# Editing a nanobody against a RelE/ParE family toxin

A tyrosine, set between a hydrophobic patch and charged side chains, marks the mostly helical site on this target, a type II toxin-antitoxin system RelE/ParE family toxin from Bacteroidota. The binder was a 123-residue nanobody. Every structure and effect described here came from computational prediction, and none was confirmed by experiment.

Target sequence: MRNYYFSRKALSDISKIYEYTYLQWSESQADKYYKLLINYCILISKNPHLGKKYDKIIPGLLGYHTKHHIIFYNIINENKIEIIRILGREMDLKNRLKKDNL

Starting nanobody: QVQLVESGGGLVQAGGSLRLSCAASESTFGIIYMGWFRQAPGPEREFVATINLDSGFTYYRNSVKGRFTISRDNAKNTVYLQMNNMKPEDTAVYYCAAGHLPIGRNPERVDYWGQGTQVTVSS

A model of the two together, with the target as the first chain:
């Protein structure tokens, strides 16, 4: 059986997503989306190679794409993954535009 | 293993104030949320307040908004509940709660509980 755990930054990412959803929508929507993200983490832990490779950024880094977020993770061993970050797709595009703004 | 130690409970007259403290052990790695639940005589623990230790974002039960304030001192790994204008309905055992992931108002999401401290509000 495969396990997953969150890095400190991934815990912070989830907390920010939850608080944003809570403020913009409702506690009920925040709870629903939180459960969805956890279910993705469970899916990834059972099928670690579902993610796209991000070796150019960090060797061994994988990213599982969902509708709104990319779940970044590493495979620790055959029974364990670490969730590194959970970042918004729009956030990534915004950062790239700022880097290219010369 | 995270250990939560509450203090500050006791007897207070209606309209009075108490301040609860909850100190977490120095092993607080990965704890994002801390807060307070309470249990009156009856079936279940009810949400009072939580705070995100990183952002400072707070949630309150509607019946305590404006009367209770949750705060943090991250240097001391401590959260406080300042309870003002207390009412007999606030009488309960108050439990410190902590979690790695969003607790919301749901006691089932709490990862660590304190031992509880009795708060009694007399008429």
């Amino acid at each position: 059986m495969r396990n997953y755990y969150f890095s400190r930054k991934a815990l912070s990412d989830i907390s920010k997503i939850y608080e944003y959803t809570y403020l913009q929508w409702s506690e009920s929507q925040a709870d629903k989306y939180y459960k969805l993200l956890i279910n993705y983490c469970i899916l990834i832990s059972k099928n670690p190679h579902l993610g796209k490779k991000y070796d150019k950024i960090i060797p061994g880094l994988l990213g599982y794409h969902t509708k709104h977020h990319i779940i970044f993770y590493n495979i620790i061993n055959e029974n364990k993954i670490e969730i590194i970050r959970i970042l918004g797709r729009e956030m990534d595009l915004k950062n790239r535009l700022k880097k290219d703004n010369l | 293993q995270v250990q939560l130690v509450e203090s500050g409970g006791g007897l207070v007259q209606a309209g009075g104030s108490l301040r609860l403290s909850c100190a977490a052990s120095e092993s607080t790695f990965g704890i994002i949320y801390m807060g307070w639940f309470r249990q009156a005589p009856g079936p279940e623990r009810e949400f009072v307040a939580t705070i995100n230790l990183d952002s400072g974002f707070t949630y309150y039960r509607n019946s305590v908004k404006g009367r209770f304030t949750i705060s943090r001192d991250n240097a001391k790994n401590t959260v406080y509940l300042q309870m003002n204008n207390m009412k007999p309905e606030d009488t309960a055992v108050y439990y410190c709660a902590a979690g790695h992931l969003p607790i919301g108002r749901n006691p089932e999401r709490v990862d660590y509980w304190g031992q509880g401290t009795q708060v009694t509000v007399s008429s």

Numbering runs sequentially along each chain, without an antibody scheme. That tyrosine is the target's Y34, which faced the nanobody's CDR3. CDR1 lay near target R8, L11 and S15, and CDR2 reached from R8 to Y22 and L23. All edits were to the nanobody, and each variant was compared with the template, meaning the best design so far.

## 1. D54G

D54G underperformed the starting template in silico. In CDR2, D54 had formed a salt bridge with target R8, which glycine cannot do. The variant had no reliable pose, so the lost charge pair is only a likely cause.

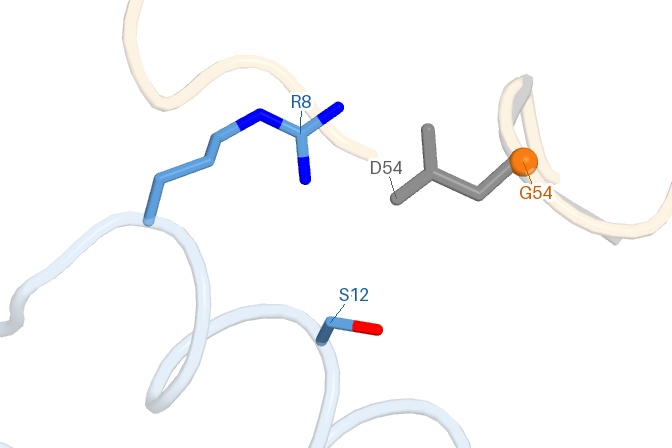
D54G laid onto the earlier design's pose near target R8 and S12, with the old side chain gray, the new one orange and target residues blue. In every panel, a dashed line is a polar contact in that particular model; some don't hold up in repeat predictions, and the text doesn't count them.

## 2. D54R

D54R was predicted to weaken binding greatly. No dependable pose emerged, but a positive charge facing target R8 could have turned attraction into repulsion, which would explain why it fared worse than glycine.

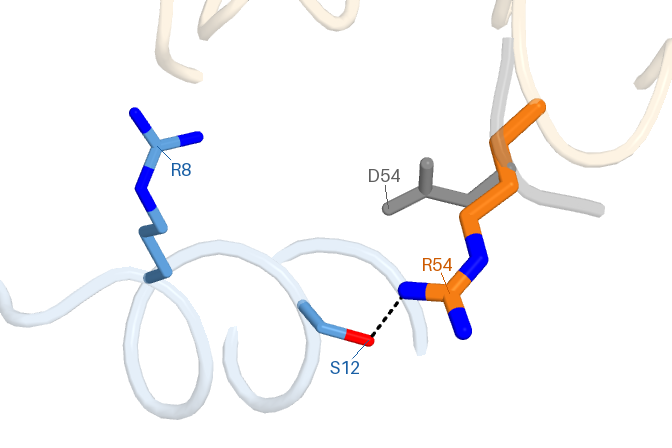
D54R beside target R8 and S12.

## 3. F57R

With F57R, the nanobody underperformed badly in silico. This CDR2 ring had rested against target E19, Y22 and L23. The variant could not be placed confidently, though a flexible, charged arginine probably covered that surface poorly, even with a glutamate nearby.

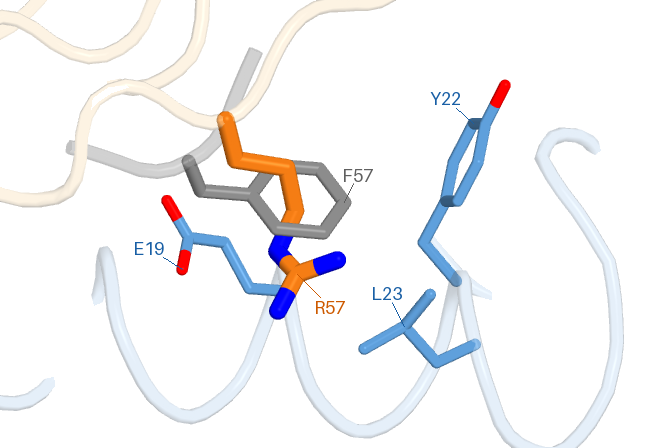
F57R with target E19, Y22 and L23.

## 4. Y59P/G104R

The pair Y59P/G104R was predicted to weaken binding. Y59 in CDR2 had packed against target Y22, while G104 in CDR3 only grazed target Y18 and E27. Proline may have distorted the backbone, or arginine crowded the interface. The pose was uncertain, and neither edit could be singled out.

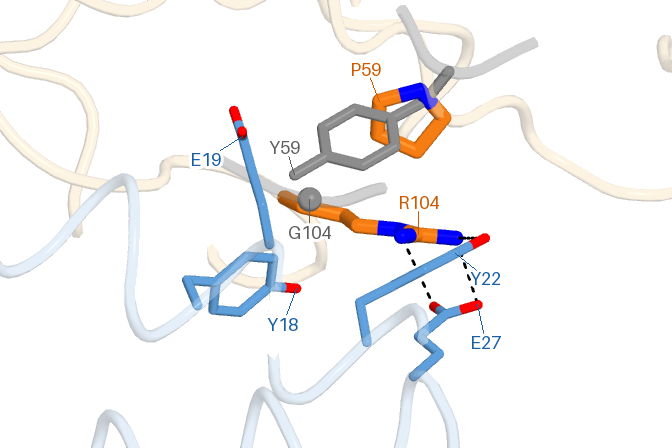
Y59P/G104R near target Y18, E19, Y22 and E27.

## 5. G30A

G30A outperformed the template in silico and replaced it. Both glycine and alanine at this CDR1 position merely brushed target R8 and L11, and the nanobody's Y33 lost its hydrogen bond to target E19. The contacts do not explain the gain, although alanine may have steadied the loop.

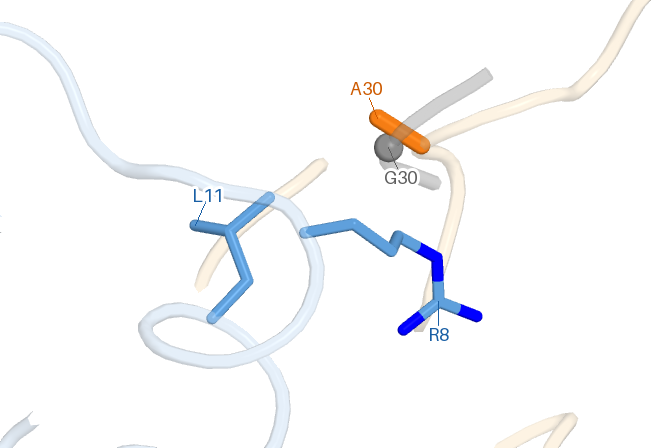
G30A near target R8 and L11.

## 6. Y33F

Y33F, made on the new template, was predicted to weaken binding. The CDR1 ring still lay against target S15, but in CDR3, H100 came away from target L11, and L101 and P102 from target I14. The template already lacked the hydrogen bond from Y33 to E19, so the hydroxyl may have mattered more indirectly, by helping to seat the loops.

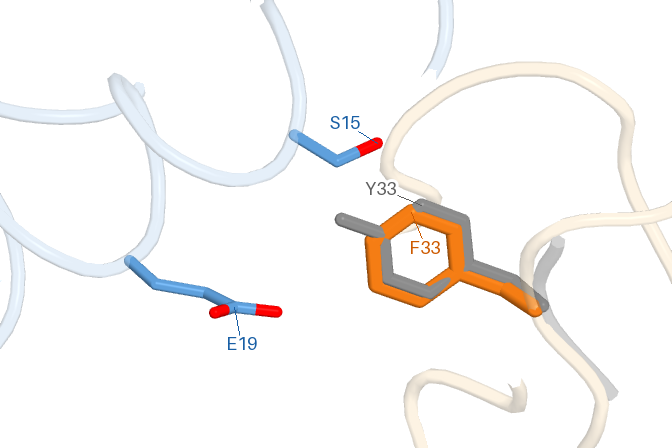
Y33F with target S15 and E19.

## 7. F29Y

F29Y was predicted to strengthen binding and was carried forward alongside G30A. In the template, F29 of CDR1 had met target R8 through a backbone hydrogen bond, whereas Y29 packed against it. Aromatic rings pair well with arginine, and tyrosine's polar tip may have suited this charged surface.

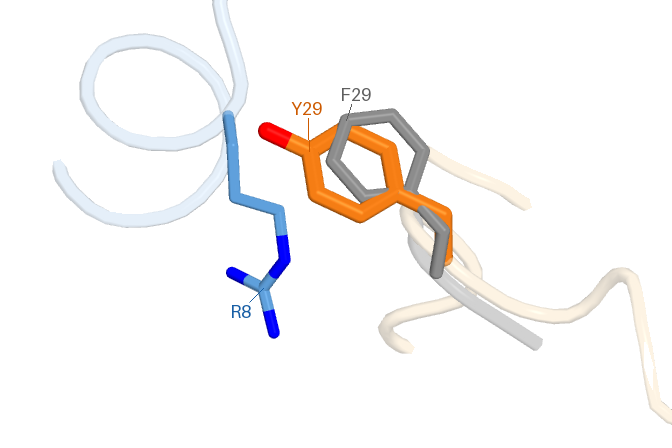
F29Y beside target R8.

## 8. R109M

R109M underperformed by a wide margin in silico. R109 in CDR3 had formed a salt bridge with target D31 and lain against Y34, despite sitting near the like charge of K35. Methionine is long but neutral, so the missing charge was a plausible cause, with no trustworthy pose to check it against.

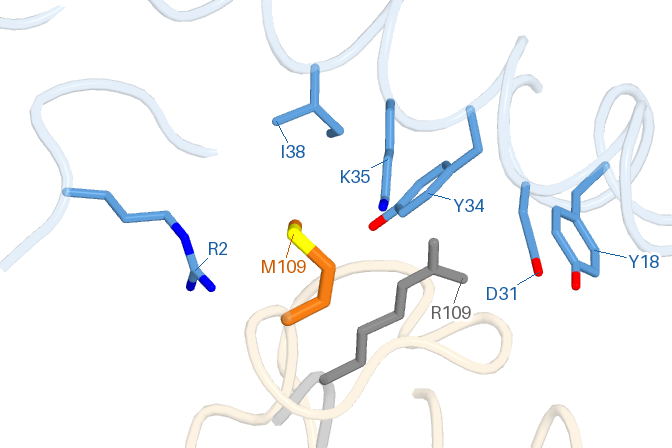
R109M with target Y18, D31, Y34 and K35.

## 9. L101F/R109S

A large weakening of binding was predicted for L101F/R109S. L101 in CDR3 had nestled among target F6, L11, I14 and Y34. Phenylalanine kept these contacts except I14, which the neighboring P102 also lost. S109 made no lasting contact, giving up D31 and Y34. Either edit could have contributed.

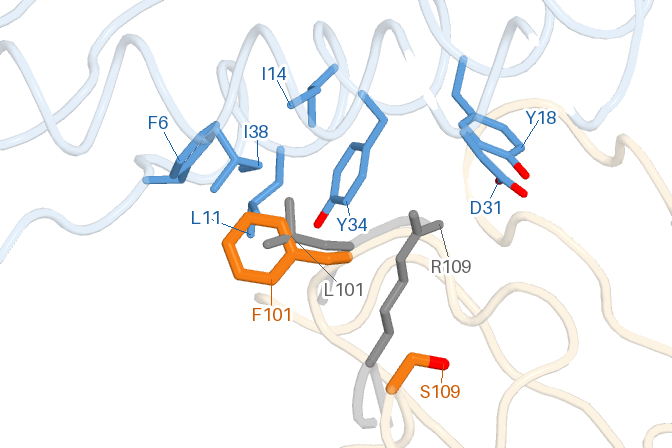
L101F/R109S among target F6, L11, I14, D31 and Y34.

## 10. P102L

P102L greatly underperformed the template in silico. This CDR3 proline had packed against target I14, Y18 and Y34, but leucine found no stable contact. The nanobody's S55, F57 and L101 also lost their contacts with target E19, Y22 and F6, respectively. Hydrogen bonds gained from its I31 backbone to R8 and from Y33 to E19 did not compensate. Proline's compact, rigid ring probably helped shape the loop.

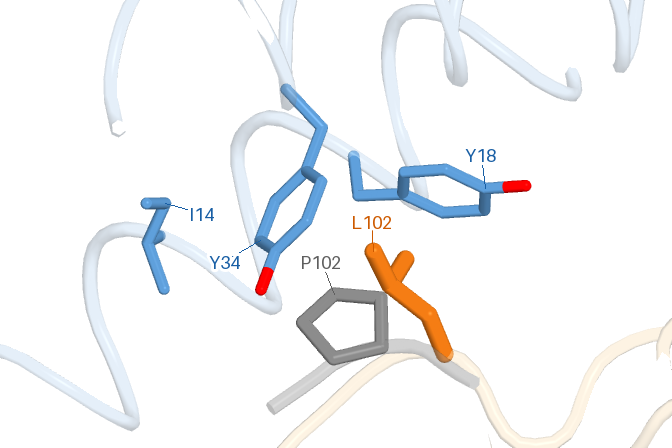
P102L with target I14, Y18 and Y34.

## 11. R109H

R109H was predicted to weaken binding sharply, and its pose was unreliable. Histidine is shorter than arginine and mostly neutral at physiological pH, so it probably could not replace the salt bridge to target D31.

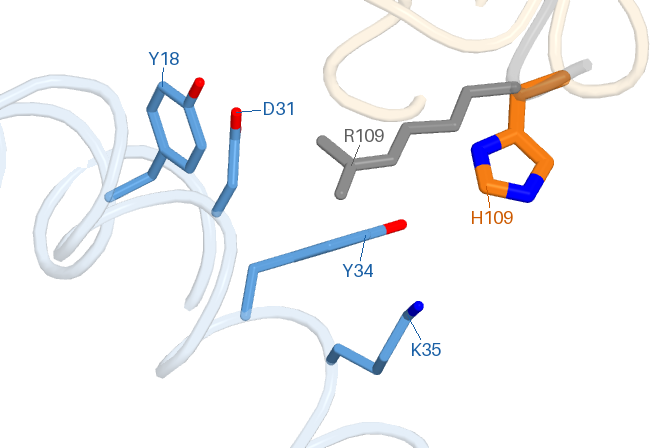
R109H near target D31, Y34 and K35.

## 12. Y59G/G104V

Together, Y59G/G104V underperformed heavily in silico. G59 kept only a glancing contact with target Y22, while V104 gained packing against Y18. The nanobody's Y33 regained its hydrogen bond to E19, but L101 lost target L11 and I14, and R109 drew away from K35. Removing the ring, or shifting CDR3 with a branched side chain, could have been responsible.

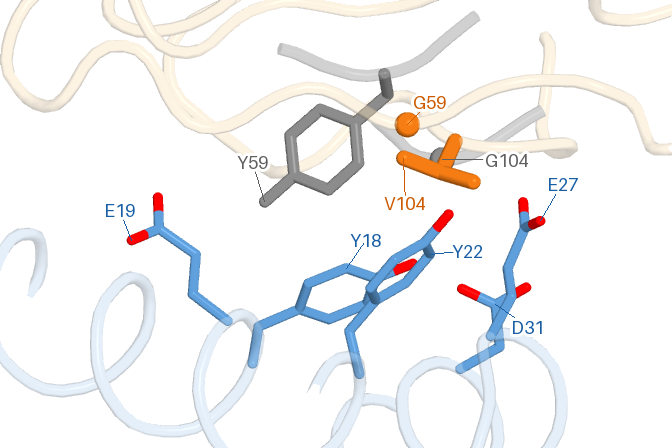
Y59G/G104V near target Y18, Y22 and E27.

## 13. Y59M/G104A

Y59M/G104A outperformed the template in silico and became the next one. M59 kept the packing against target Y22 and extended it to E27. A104 lightly touched target Y18 and E27, as glycine had, and also D31. This variant alone could not show which edit helped.

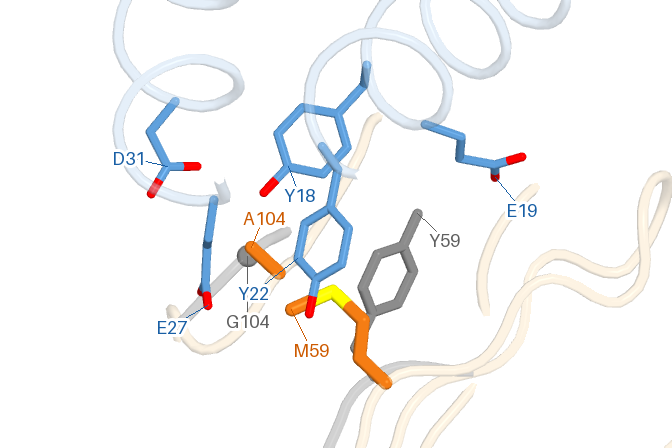
Y59M/G104A near target Y18, Y22, E27 and D31.

## 14. Y33D/L101A

For Y33D/L101A, binding was predicted to weaken greatly. Y33 had packed against target S15 and hydrogen-bonded to E19 in this template, while D33 held no contact and may have been repelled by that glutamate. A101 kept only Y34 of the hydrophobic patch.

The nanobody's N52, H100 and P102 also lost packing against target E19, L11 and I14, respectively. New contacts with R8, S15 and Y18 did not make up for it, and the cost could not be divided between the edits.

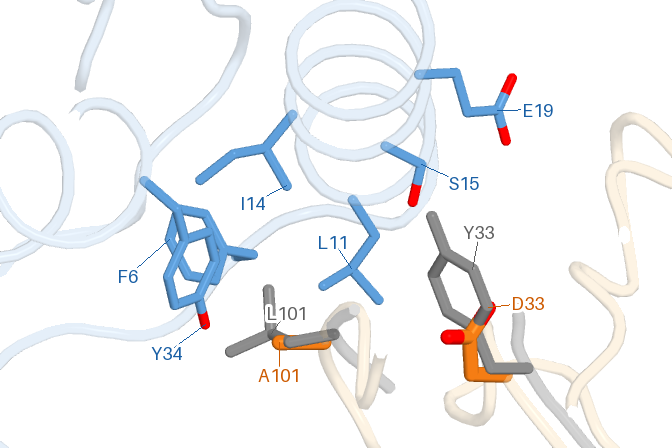
Y33D/L101A with target F6, L11, I14, S15, E19 and Y34.

## 15. M59Y

The reversion M59Y performed about the same in silico, and the template kept methionine. Tyrosine packed against target Y18 and Y22 in place of Y22 and E27. Since either residue served with A104 present, the gain in variant 13 probably came from G104A, perhaps through a stiffer loop.

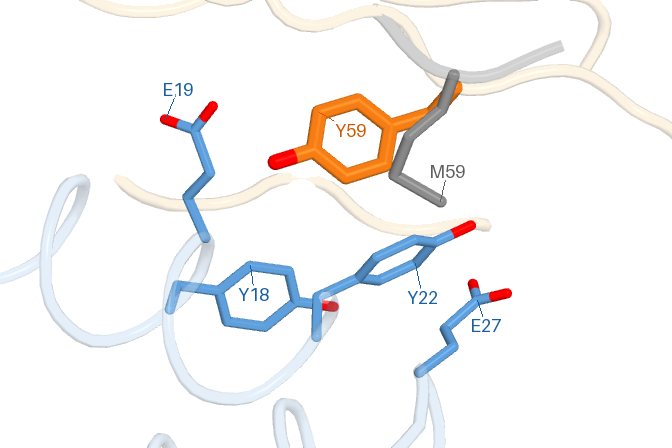
M59Y near target Y18, Y22 and E27.

## 16. R109M

Repeated on the current template, R109M was again predicted to weaken binding greatly. Methionine kept the packing against target Y34 but lost the salt bridge to D31. The nanobody's R105 paired with D31 instead, while L101 lost target I14. Packing alone seemed insufficient at position 109, and another arginine reaching D31 was no substitute.

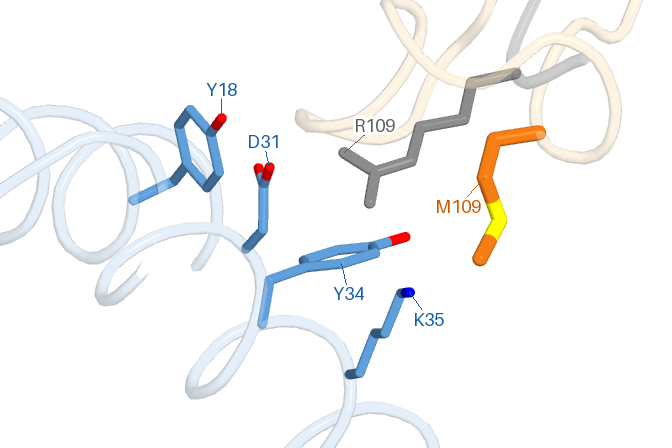
R109M beside target D31, Y34 and K35.

## 17. L101S

L101S underperformed in silico. The small, polar serine left target F6, L11 and I14 and only skimmed Y34. The nanobody's P102 lost I14, and R109 lost both D31 and Y34. Its I103 moved onto Y34, R105 paired with D31 and M59 reached Y18, without recovering the loss. Leucine appeared both to fill the patch and to position the rest of CDR3.

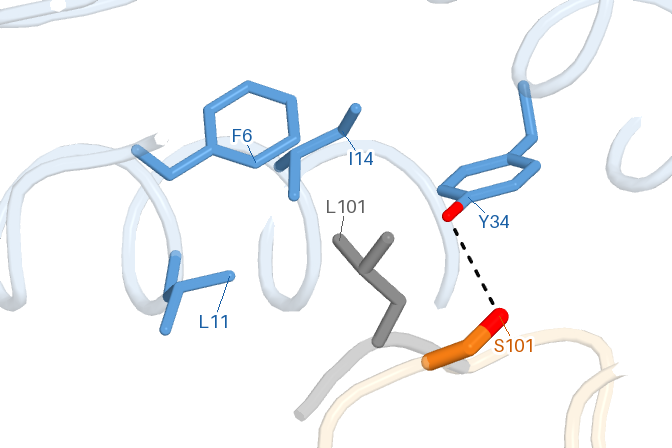
L101S with target F6, L11, I14 and Y34.

## 18. P102L/A104G

P102L/A104G was predicted to weaken binding and was not kept. L102 packed against target Y18 and Y34 but missed I14, and G104 lost alanine's light contacts. The nanobody's R109 moved away from target K35 and lost its salt bridge to D31. Both edits allow more backbone freedom, which may have loosened CDR3, but their effects were not separated.

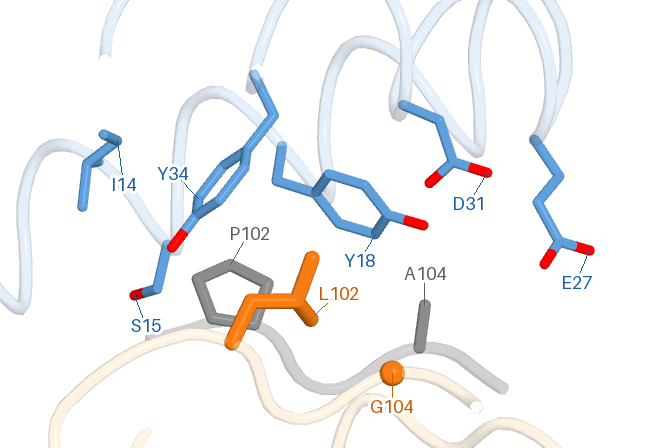
P102L/A104G near target I14, Y18, E27, D31 and Y34.

## What the target wants from a binder

The best design was variant 13, carrying F29Y/G30A/Y59M/G104A. It far outperformed the starting nanobody in silico, with a moderately confident predicted interface.

Final nanobody: QVQLVESGGGLVQAGGSLRLSCAASESTYAIIYMGWFRQAPGPEREFVATINLDSGFTMYRNSVKGRFTISRDNAKNTVYLQMNNMKPEDTAVYYCAAGHLPIARNPERVDYWGQGTQVTVSS

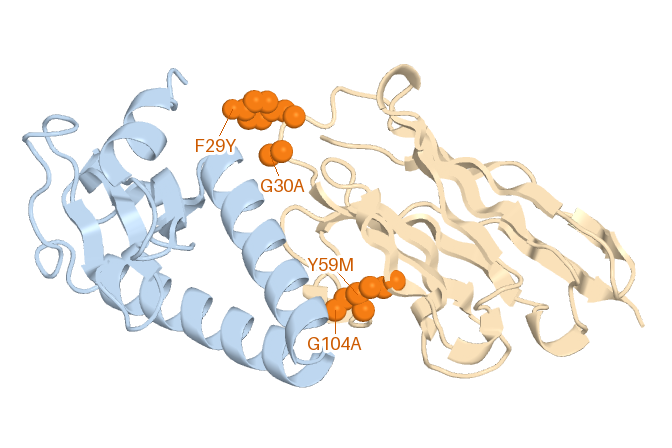
The final complex, with the target pale blue, the binder pale orange and side chains that differ from the start as orange spheres.

In CDR3, the predictions favored leucine at 101 and proline at 102, together covering target F6, L11, I14, Y18 and Y34. They favored arginine at 109, which both paired with target D31 and packed against Y34. The nanobody's R105 formed a salt bridge with target E27, but was never edited.

In CDR1 and CDR2, they favored tyrosine at 29 against target R8, tyrosine at 33 against S15 and E19, and phenylalanine at 57 over E19, Y22 and L23. The unedited N52 and S55 added hydrogen bonds to E19. Position 59 accepted methionine or tyrosine against target Y22. Aspartate was preferred at 54, although its salt bridge to R8 was not seen in the final model. Alanine was favored over glycine at 30, and probably at 104.

The predictions argued against arginine at 54 or 57, removing the hydroxyl at 33, a small polar residue at 101, leucine in place of P102, and losing the charge at 109. Bulkier residues at 104 appeared only in paired edits that underperformed, so the case against them is weaker.